# A nanobody against a Streptomyces cystatin domain

An arginine near the end of a helix stands out on the target, a cystatin domain-containing protein from Streptomyces sp. GS7. Nothing here comes from an assay: structures and binding outcomes alike are computer predictions.

Target sequence: MAATYFGLKESSKRAGRTNFLGLAEIEKAETRTVAGTMYYIQVKAGESSCKVAEEANWTPEGCGATDPANAKSCTMRVVHRAWQTAAPYELMGGTCKEL

Starting nanobody: QVQLVESGGGLVQAGGSLRLSCAASGRTSRIRTMGWFRQAQGKEREFVATINRRGRSTYYTNSVKGRFTISRDDATNTVYLQMNSLKPEDTAIYYCAAAGGYVFEDDPNEEFFDYWGQGTQVTVSS

Predicted starting complex, target first:
């Protein structure tokens, strides 16, 4: 879950969105041992009510997709490096459909 | 429907430069990402570069980083690929592509892209 939420938040920032993408459904998640743990994540995600500019207010309970029936596919690769306690996650890549 | 039309291809000496253009027309309001793929004779088509509409983030395949620059003009829905320090290995048909979503990786699957141009030939002589 933490890798998924991180990936959606980071992809939202990279896309220049006003509101974070919120999770609607996890379709697939796989892991691979690398220098850390690589997560290969496929979800349905849609616009949340949570603004990127107000990230400090973000919660997993409040920032889900507001219209999950219209959520779109995202794929994400997120690495977790447990020894990097200040920033243990990094978005390595992915794509998100919109609309 | 969206139509993509490439231009700017041609023959150039190694070390030279070319600028490719791709103009999008039709129902362009849902295009979120435009970019370039290329296909050398006898090889699979490979990703070159993309630029996202929002935030203008760019992604490049490793072999072109530092030599190619992608840019876009949102008013005209046109994307450009400035190709500097060209090598014979850059010889290929270059295809413009567009998608209704966002790319944030250096090796996106071409199936993500919904619209494709006809291609423009770039030939780099040694």
């Amino acid at each position: 879950m933490a890798a998924t939420y991180f990936g959606l938040k980071e992809s939202s920032k990279r896309a220049g969105r006003t509101n974070f993408l919120g999770l609607a459904e996890i379709e697939k998640a796989e892991t691979r041992t690398v220098a850390g743990t690589m997560y290969y994540i496929q979800v349905k995600a849609g616009e949340s009510s949570c603004k990127v500019a107000e990230e400090a207010n973000w919660t997993p309970e409040g920032c889900g997709a507001t219209d999950p029936a219209n959520a779109k596919s995202c794929t994400m690769r997120v690495v977790h490096r447990a020894w990097q306690t200040a920033a243990p996650y990094e978005l390595m890549g992915g794509t998100c459909k919109e609309l | 429907q969206v139509q993509l039309v490439e231009s700017g291809g041609g023959l150039v000496q190694a070390g030279g430069s070319l600028r490719l253009s791709c103009a999008a027309s039709g129902r362009t309001s849902r295009i979120r990402t435009m970019g370039w793929f290329r296909q050398a004779q006898g090889k699979e088509r490979e990703f070159v570069a993309t630029i996202n509409r929002r935030g203008r983030s760019t992604y490049y395949t490793n072999s072109v980083k530092g030599r190619f620059t992608i840019s876009r003009d949102d008013a005209t829905n046109t994307v450009y690929l400035q190709m500097n320090s060209l090598k014979p290995e850059d010889t290929a048909i270059y295809y413009c592509a567009a998608a209704g979503g966002y790319v944030f990786e250096d090796d996106p699957n071409e199936e993500f892209f919904d619209y494709w141009g006809q291609g423009t030939q770039v030939t780099v002589s040694s």

Numbering is sequential along each chain, without an antibody scheme, and residues are the binder's unless marked as the target's. That arginine is target Arg14. The binder's CDR2 loop faces it, while CDR3 runs along a nearby strand, pairing backbones with target Gly94, Cys96 and Glu98. Each round alters the current lead, initially the starting nanobody, and is compared with it.

## Round 1: p.Arg54Ile + p.Val103Ile

Q: What happens with isoleucine in both CDR2 and CDR3?

A: The variant is predicted to bind worse and is dropped. Arg54 rests against target Ala15, Gly16 and Arg17, despite sharing the last one's charge, and Val103 grazes target Gly94 and Thr95. The variant has no reliable pose, so neither change can be singled out.

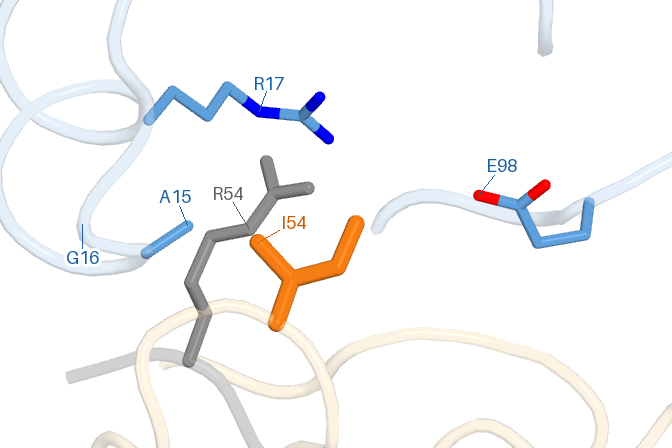
The p.Arg54Ile change near target Ala15, Gly16 and Arg17, with the old side chain gray, the new one orange and target residues blue. Throughout, dashed lines are the polar contacts of just the one model drawn; only those that persist from model to model count as bonds in the text.

## Round 2: p.Arg30Lys + p.Phe104His

Q: How does lysine in CDR1 fare alongside a polar ring in CDR3?

A: We expect a much weaker binder, so the lead stays. Arg30 touches target Leu99, while Phe104 nestles among target Ser11, Met76, Leu91 and Gly93 through Cys96. Histidine may suit that partly hydrophobic hollow poorly, but the pose becomes uncertain and lysine could share the blame.

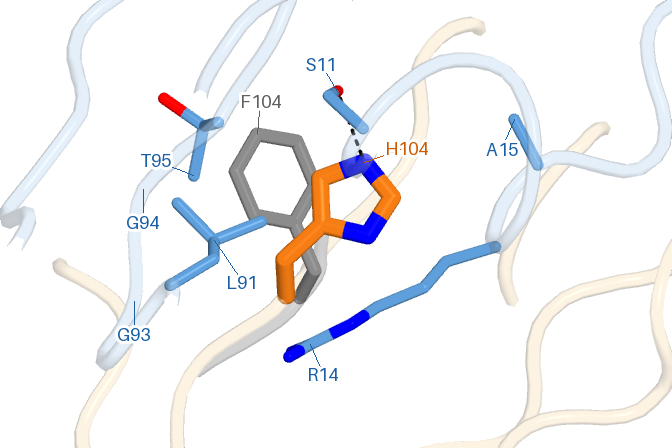
The p.Phe104His change among target Ser11, Leu91, Gly94 and Thr95.

## Round 3: p.Ser57Trp + p.Tyr102Ala

Q: What if CDR2 gains an aromatic side chain and CDR3 loses one?

A: This design is predicted to bind better and becomes the current lead. Ser57's hydrogen bond to the target Arg14 backbone gives way to Trp57 lying against that residue, a common arrangement for tryptophan and arginine. Ala102 loses tyrosine's contacts with target Glu98 but still touches target Ala15 and pairs backbones with target Cys96. Arg32 gains a hydrogen bond to target Ala15's backbone. Either change could be responsible.

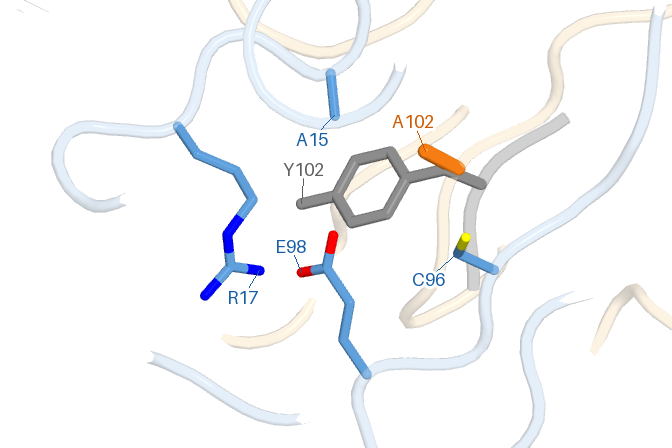
The p.Tyr102Ala change beside target Ala15, Cys96 and Glu98.

## Round 4: p.Glu105Asn + p.Asp114Gly

Q: What follows from removing two negative charges in CDR3?

A: Predicted binding is far worse, and both changes are discarded. In the lead, Glu105 forms a salt bridge with target Arg77, and Asp114 another with target Lys97. Neutral replacements cannot supply those charge pairs, which may explain why the variant finds no convincing placement.

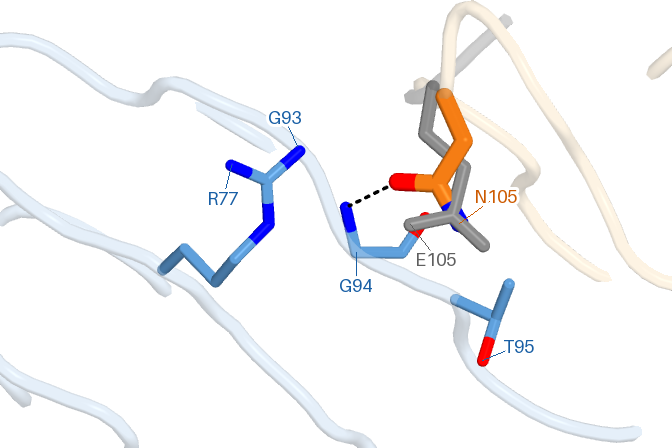
The p.Glu105Asn change near target Arg77, Gly93 and Gly94.

## Round 5: p.Gly101Gln

Q: How does glutamine compare with glycine early in CDR3?

A: It is expected to make a much weaker binder and is not kept. Gly101 only brushes target Cys96, Lys97 and Glu98, but both its neighbours hydrogen-bond to that strand. The model cannot settle on a pose with glutamine, perhaps because a side chain obstructs the close approach of the backbones.

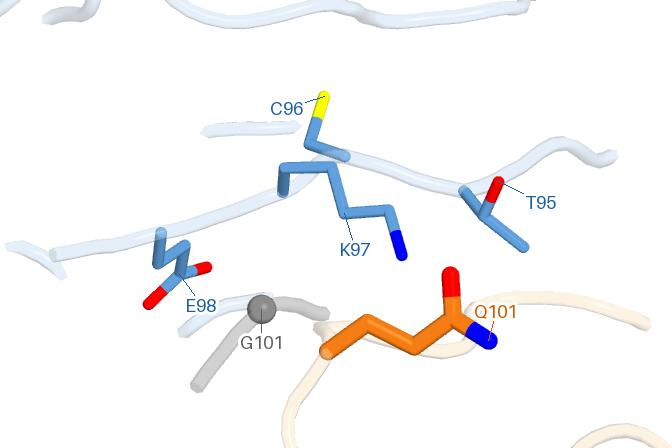
The p.Gly101Gln change opposite target Cys96, Lys97 and Glu98.

## Round 6: p.Gly100Asn + p.Glu105Leu

Q: What about an amide and a hydrophobic side chain in CDR3?

A: The pair is predicted to bind far worse, leaving the lead unchanged. Gly100 pairs backbones with target Glu98 and Leu99. Glu105 bridges to target Arg77 and hydrogen-bonds to target Gly94. Leucine cannot form a salt bridge, making it a suspect, but no dependable pose remains to separate the changes.

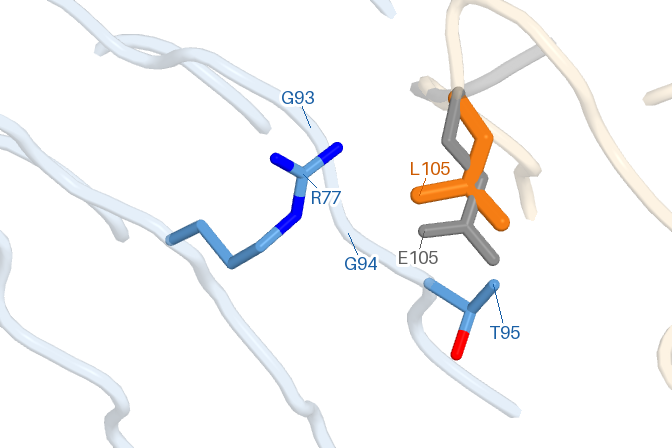
The p.Glu105Leu change near target Arg77, Gly93 and Gly94.

## Round 7: p.Arg32Gly + p.Arg53Trp

Q: What comes of replacing one arginine each in CDR1 and CDR2?

A: A weaker binder is expected, so we set it aside. Arg32 hydrogen-bonds to target Ala15 and forms a salt bridge with target Glu98, while Arg53 skims target Ala15 and Gly16. Neither replacement holds a lasting contact. Asn52 and Arg54 also lose hydrogen bonds to the target backbone, suggesting that CDR2 is disturbed.

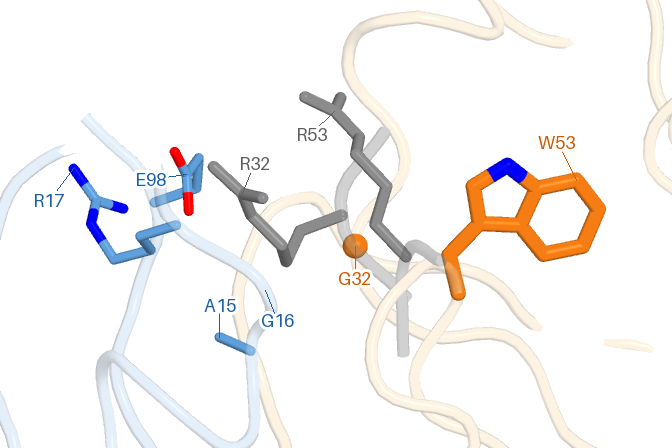
The p.Arg32Gly + p.Arg53Trp changes near target Ala15, Gly16, Arg17 and Glu98.

## Round 8: p.Arg30Gly + p.Gly101Ala

Q: What if CDR1 sheds a side chain and CDR3 gains a methyl group?

A: The result is predicted to bind much worse and is not carried forward. Arg30 touches target Leu99 in the lead, and Gly101 lies along the strand. The variant cannot be placed reliably. Even a methyl may crowd position 101, although losing Arg30 clouds that inference.

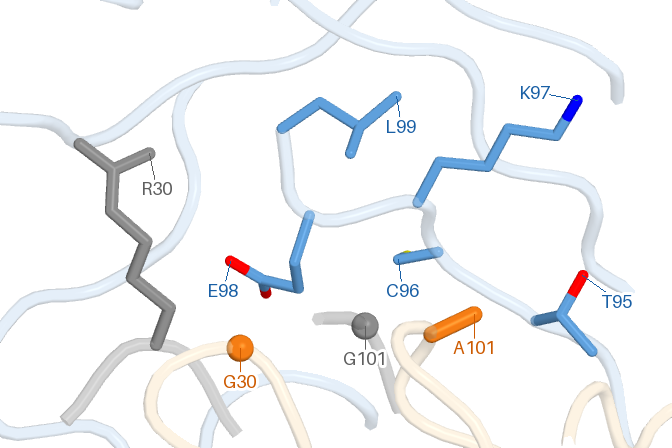
The p.Arg30Gly + p.Gly101Ala changes along target Thr95 through Leu99.

## Round 9: p.Asp106Glu

Q: What does lengthening a CDR3 acid by one carbon do?

A: We expect a far weaker binder, and the lead stands. Asp106 has no persistent contact with the target, yet with glutamate the whole pose becomes doubtful. The contacts do not explain this.

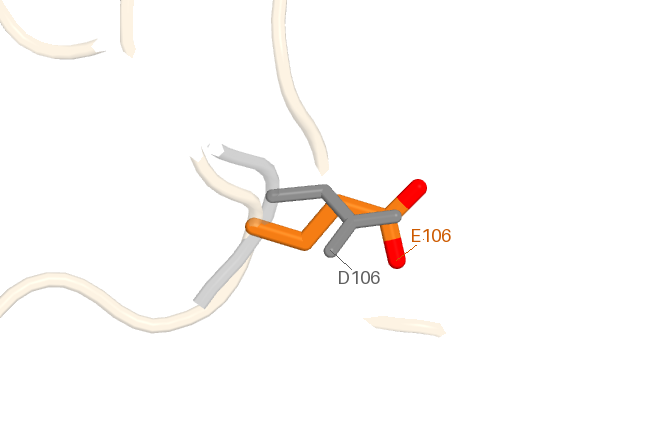
The p.Asp106Glu change, with no target residue close enough to be drawn.

## Round 10: p.Trp57Gly

Q: How does glycine fare in place of the CDR2 tryptophan?

A: It is predicted to bind worse, so Trp57 stays. Tryptophan leans on target Arg14, which glycine scarcely reaches. Arg56 picks up contacts with target Arg14 and Gly16, but Gly100 loses its backbone bonds to target Glu98 and Leu99. The ring may help steady the whole interface.

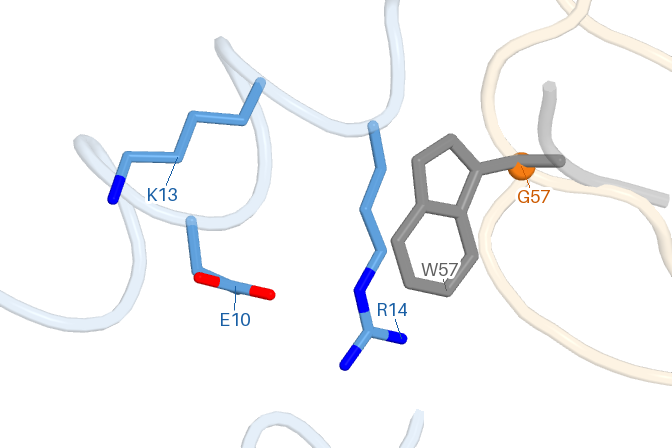
The p.Trp57Gly change beside target Lys13 and Arg14.

## Round 11: p.Gly101Trp

Q: What happens with a large aromatic ring at position 101?

A: A much weaker binder is expected, and glycine remains. Its light contact with target Cys96 through Glu98 gives way to an unresolved pose. As with glutamine, lack of room is a plausible cause.

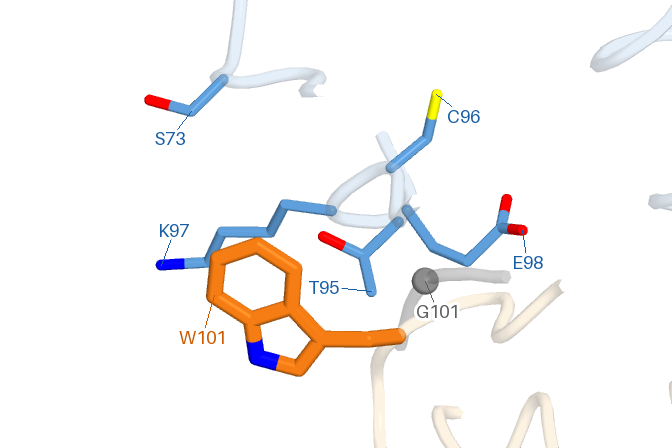
The p.Gly101Trp change near target Ser73 and Thr95 through Glu98.

## Round 12: p.Tyr59Val + p.Gly101Pro

Q: What about valine in CDR2 together with proline in CDR3?

A: This variant is predicted to bind far worse and is dropped. No trustworthy pose emerges. Valine cannot reproduce Tyr59's hydrogen bond to target Arg14, and proline restricts the backbone where Gly101 skirts the strand. Either could hurt, though every replacement of Gly101 so far fits a need for glycine.

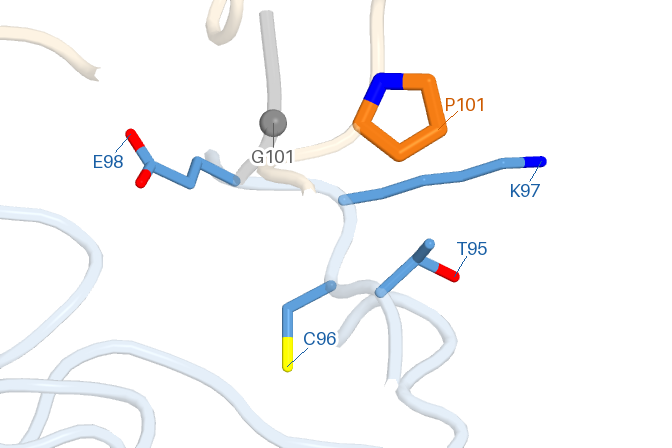
The p.Gly101Pro change opposite target Thr95 through Glu98.

## Round 13: p.Arg56Gly + p.Asp106Glu

Q: What if glutamate at 106 comes with a glycine in CDR2?

A: The combination is expected to be a stronger binder, and both changes enter the current lead. Arg56 has no stable target contact, whereas Gly56 lightly meets target Lys13 through Gly16. Asn52 now rests against target Arg14, and position 106 still makes no lasting contact. Since p.Asp106Glu alone fared badly, glycine probably helps, perhaps by removing bulk and positive charge near a basic surface. It is not tested alone.

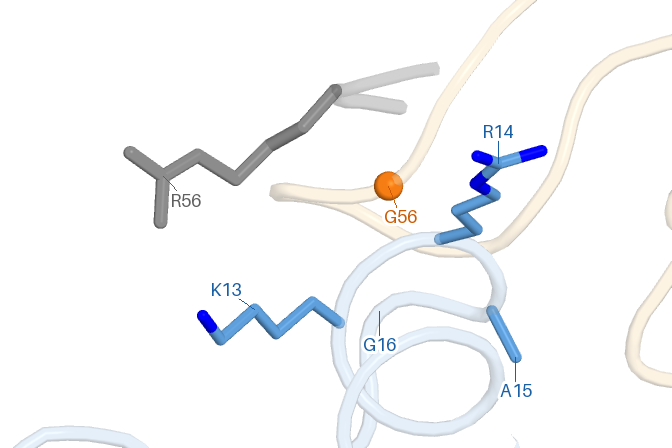
The p.Arg56Gly change near target Lys13 through Gly16, with the old binder laid onto the new pose.

## Round 14: p.Trp57Asp + p.Gly100Val

Q: How does an acid in CDR2 combine with a branched side chain in CDR3?

A: Together they are predicted to bind worse, and neither is kept. Asp57 preserves tryptophan's backbone bond and contact with target Arg14 and adds a salt bridge. Val100 keeps the backbone bond to target Glu98 and adds side-chain contact. Asn52 and Arg30 each lose a contact, but the contacts do not clearly account for the decline.

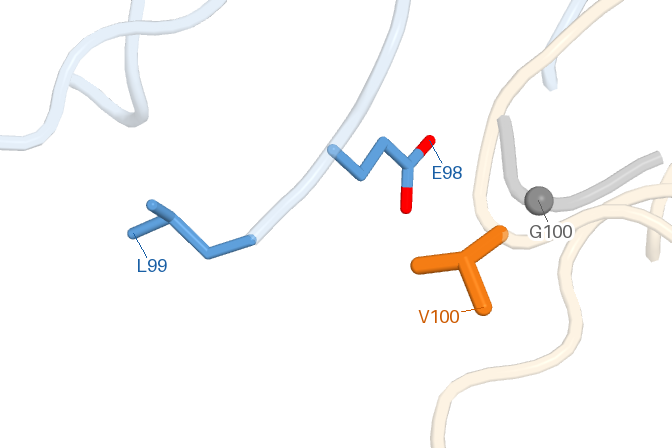
The p.Gly100Val change beside target Glu98 and Leu99.

## Round 15: p.Gly100Asn

Q: What does asparagine at position 100 do by itself?

A: We expect a far stronger binder, which becomes the current lead. Like glycine, Asn100 pairs backbones with target Glu98. Arg30 gains a hydrogen bond to target Leu99's backbone, while Arg32 loses its salt bridge to target Glu98. These shifts hardly explain so large a gain; asparagine might favor a suitable loop shape. The result casts suspicion on Leu105 in round 6, although the lead has since changed.

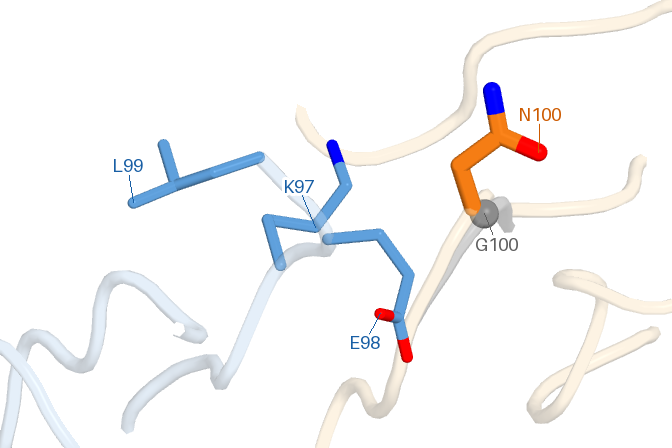
The p.Gly100Asn change beside target Lys97, Glu98 and Leu99.

## Round 16: p.Arg32Gly

Q: What happens when this CDR1 arginine is removed alone?

A: Predicted binding is about the same, so the lead keeps Arg32. Glycine gives up the contacts with target Ala15 and Arg17, but also removes a like-charge pairing with the latter. Arg53 and Ala102 gain contacts with target Ala15, possibly compensating. Round 7's decline may therefore reflect Trp53, or the salt bridge Arg32 made in that earlier lead.

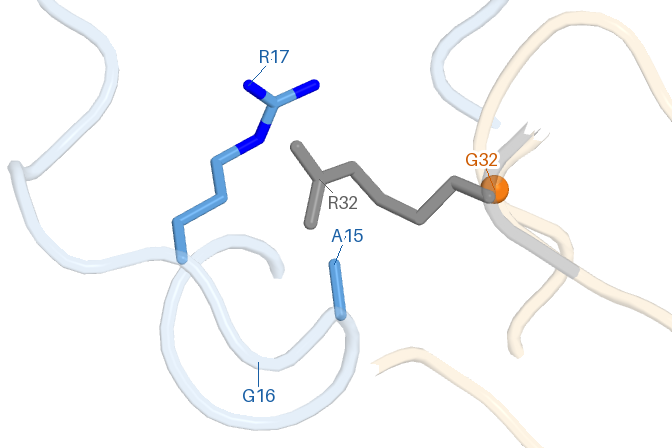
The p.Arg32Gly change near target Ala15, Gly16 and Arg17.

## Round 17: p.Tyr59Arg + p.Phe104Leu

Q: What follows when two aromatic residues become arginine and leucine?

A: The design is predicted to bind much worse and is set aside. Tyr59 just reaches target Arg14, while Arg59 holds no contact. Leu104 keeps the backbone bond to target Gly94 but loses phenylalanine's contacts with target Met76, Leu91, Gly93 and Cys96. Asn100's backbone bond also disappears. An underfilled hollow seems likely, though Arg59 may contribute.

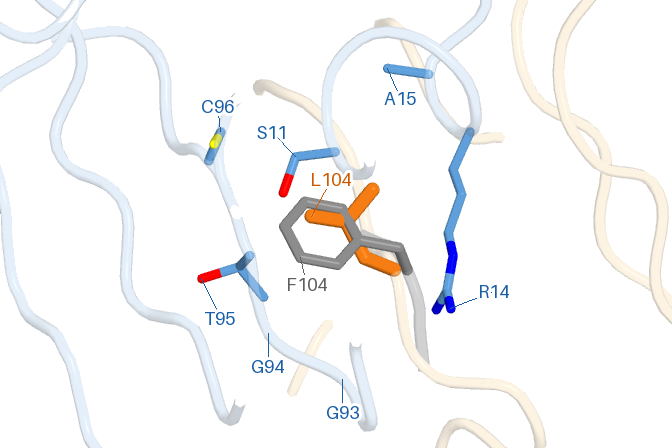
The p.Phe104Leu change among target Ser11, Arg14 and Gly93 through Cys96.

## Round 18: p.Asn52Ser + p.Phe112Glu

Q: What about serine in CDR2 and an acid late in CDR3?

A: This is expected to be neither a stronger nor a weaker binder, so the lead stays. Ser52 retains asparagine's hydrogen bond to the target Arg14 backbone, with less surrounding contact. Glu112, like phenylalanine, touches target Thr95 and hydrogen-bonds through its backbone to target Lys97. Those preserved interactions may explain the tolerance.

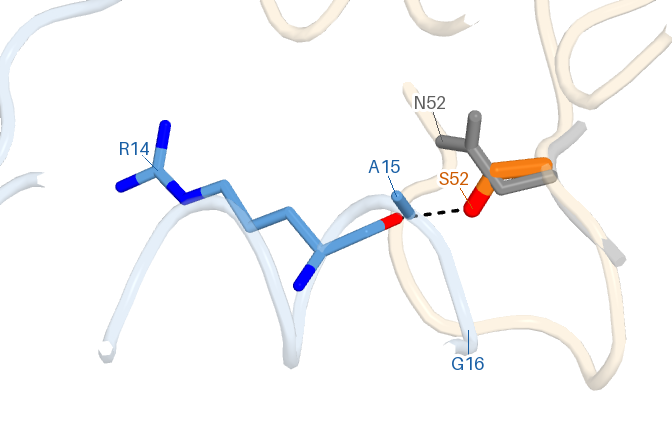
The p.Asn52Ser change beside target Arg14, Ala15 and Gly16.

## What this target favors

The best design comes from round 15 and carries p.Arg56Gly + p.Ser57Trp + p.Gly100Asn + p.Tyr102Ala + p.Asp106Glu. It is predicted to bind far better than the start, with a confidently modelled interface.

Final nanobody: QVQLVESGGGLVQAGGSLRLSCAASGRTSRIRTMGWFRQAQGKEREFVATINRRGGWTYYTNSVKGRFTISRDDATNTVYLQMNSLKPEDTAIYYCAAANGAVFEEDPNEEFFDYWGQGTQVTVSS

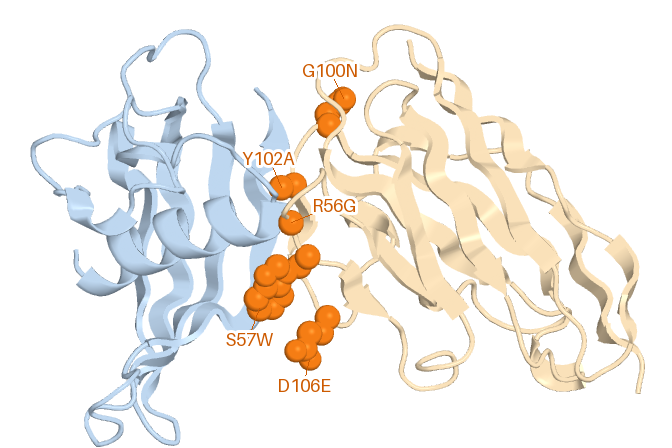
The final complex, with the target pale blue, the binder pale orange and side chains differing from the start as orange spheres.

The predictions favor a CDR3 that pairs backbones with the target strand, through binder positions 100, 102 and 104. They prefer asparagine over glycine at 100, keep glycine at 101, and accept a small alanine at 102. Phe104 fills the hollow between helix and strands, while acidic Glu105 and Asp114 meet target Arg77 and Lys97. The evidence for those last three comes from paired changes.

At the helix, the predictions favor a broad ring at 57 against target Arg14, probably helped by glycine at 56. Positions 32, 52 and 112 appear more forgiving. They argue against adding a side chain at 101, putting a smaller or polar residue at 104, and neutralizing the acids at 105 and 114.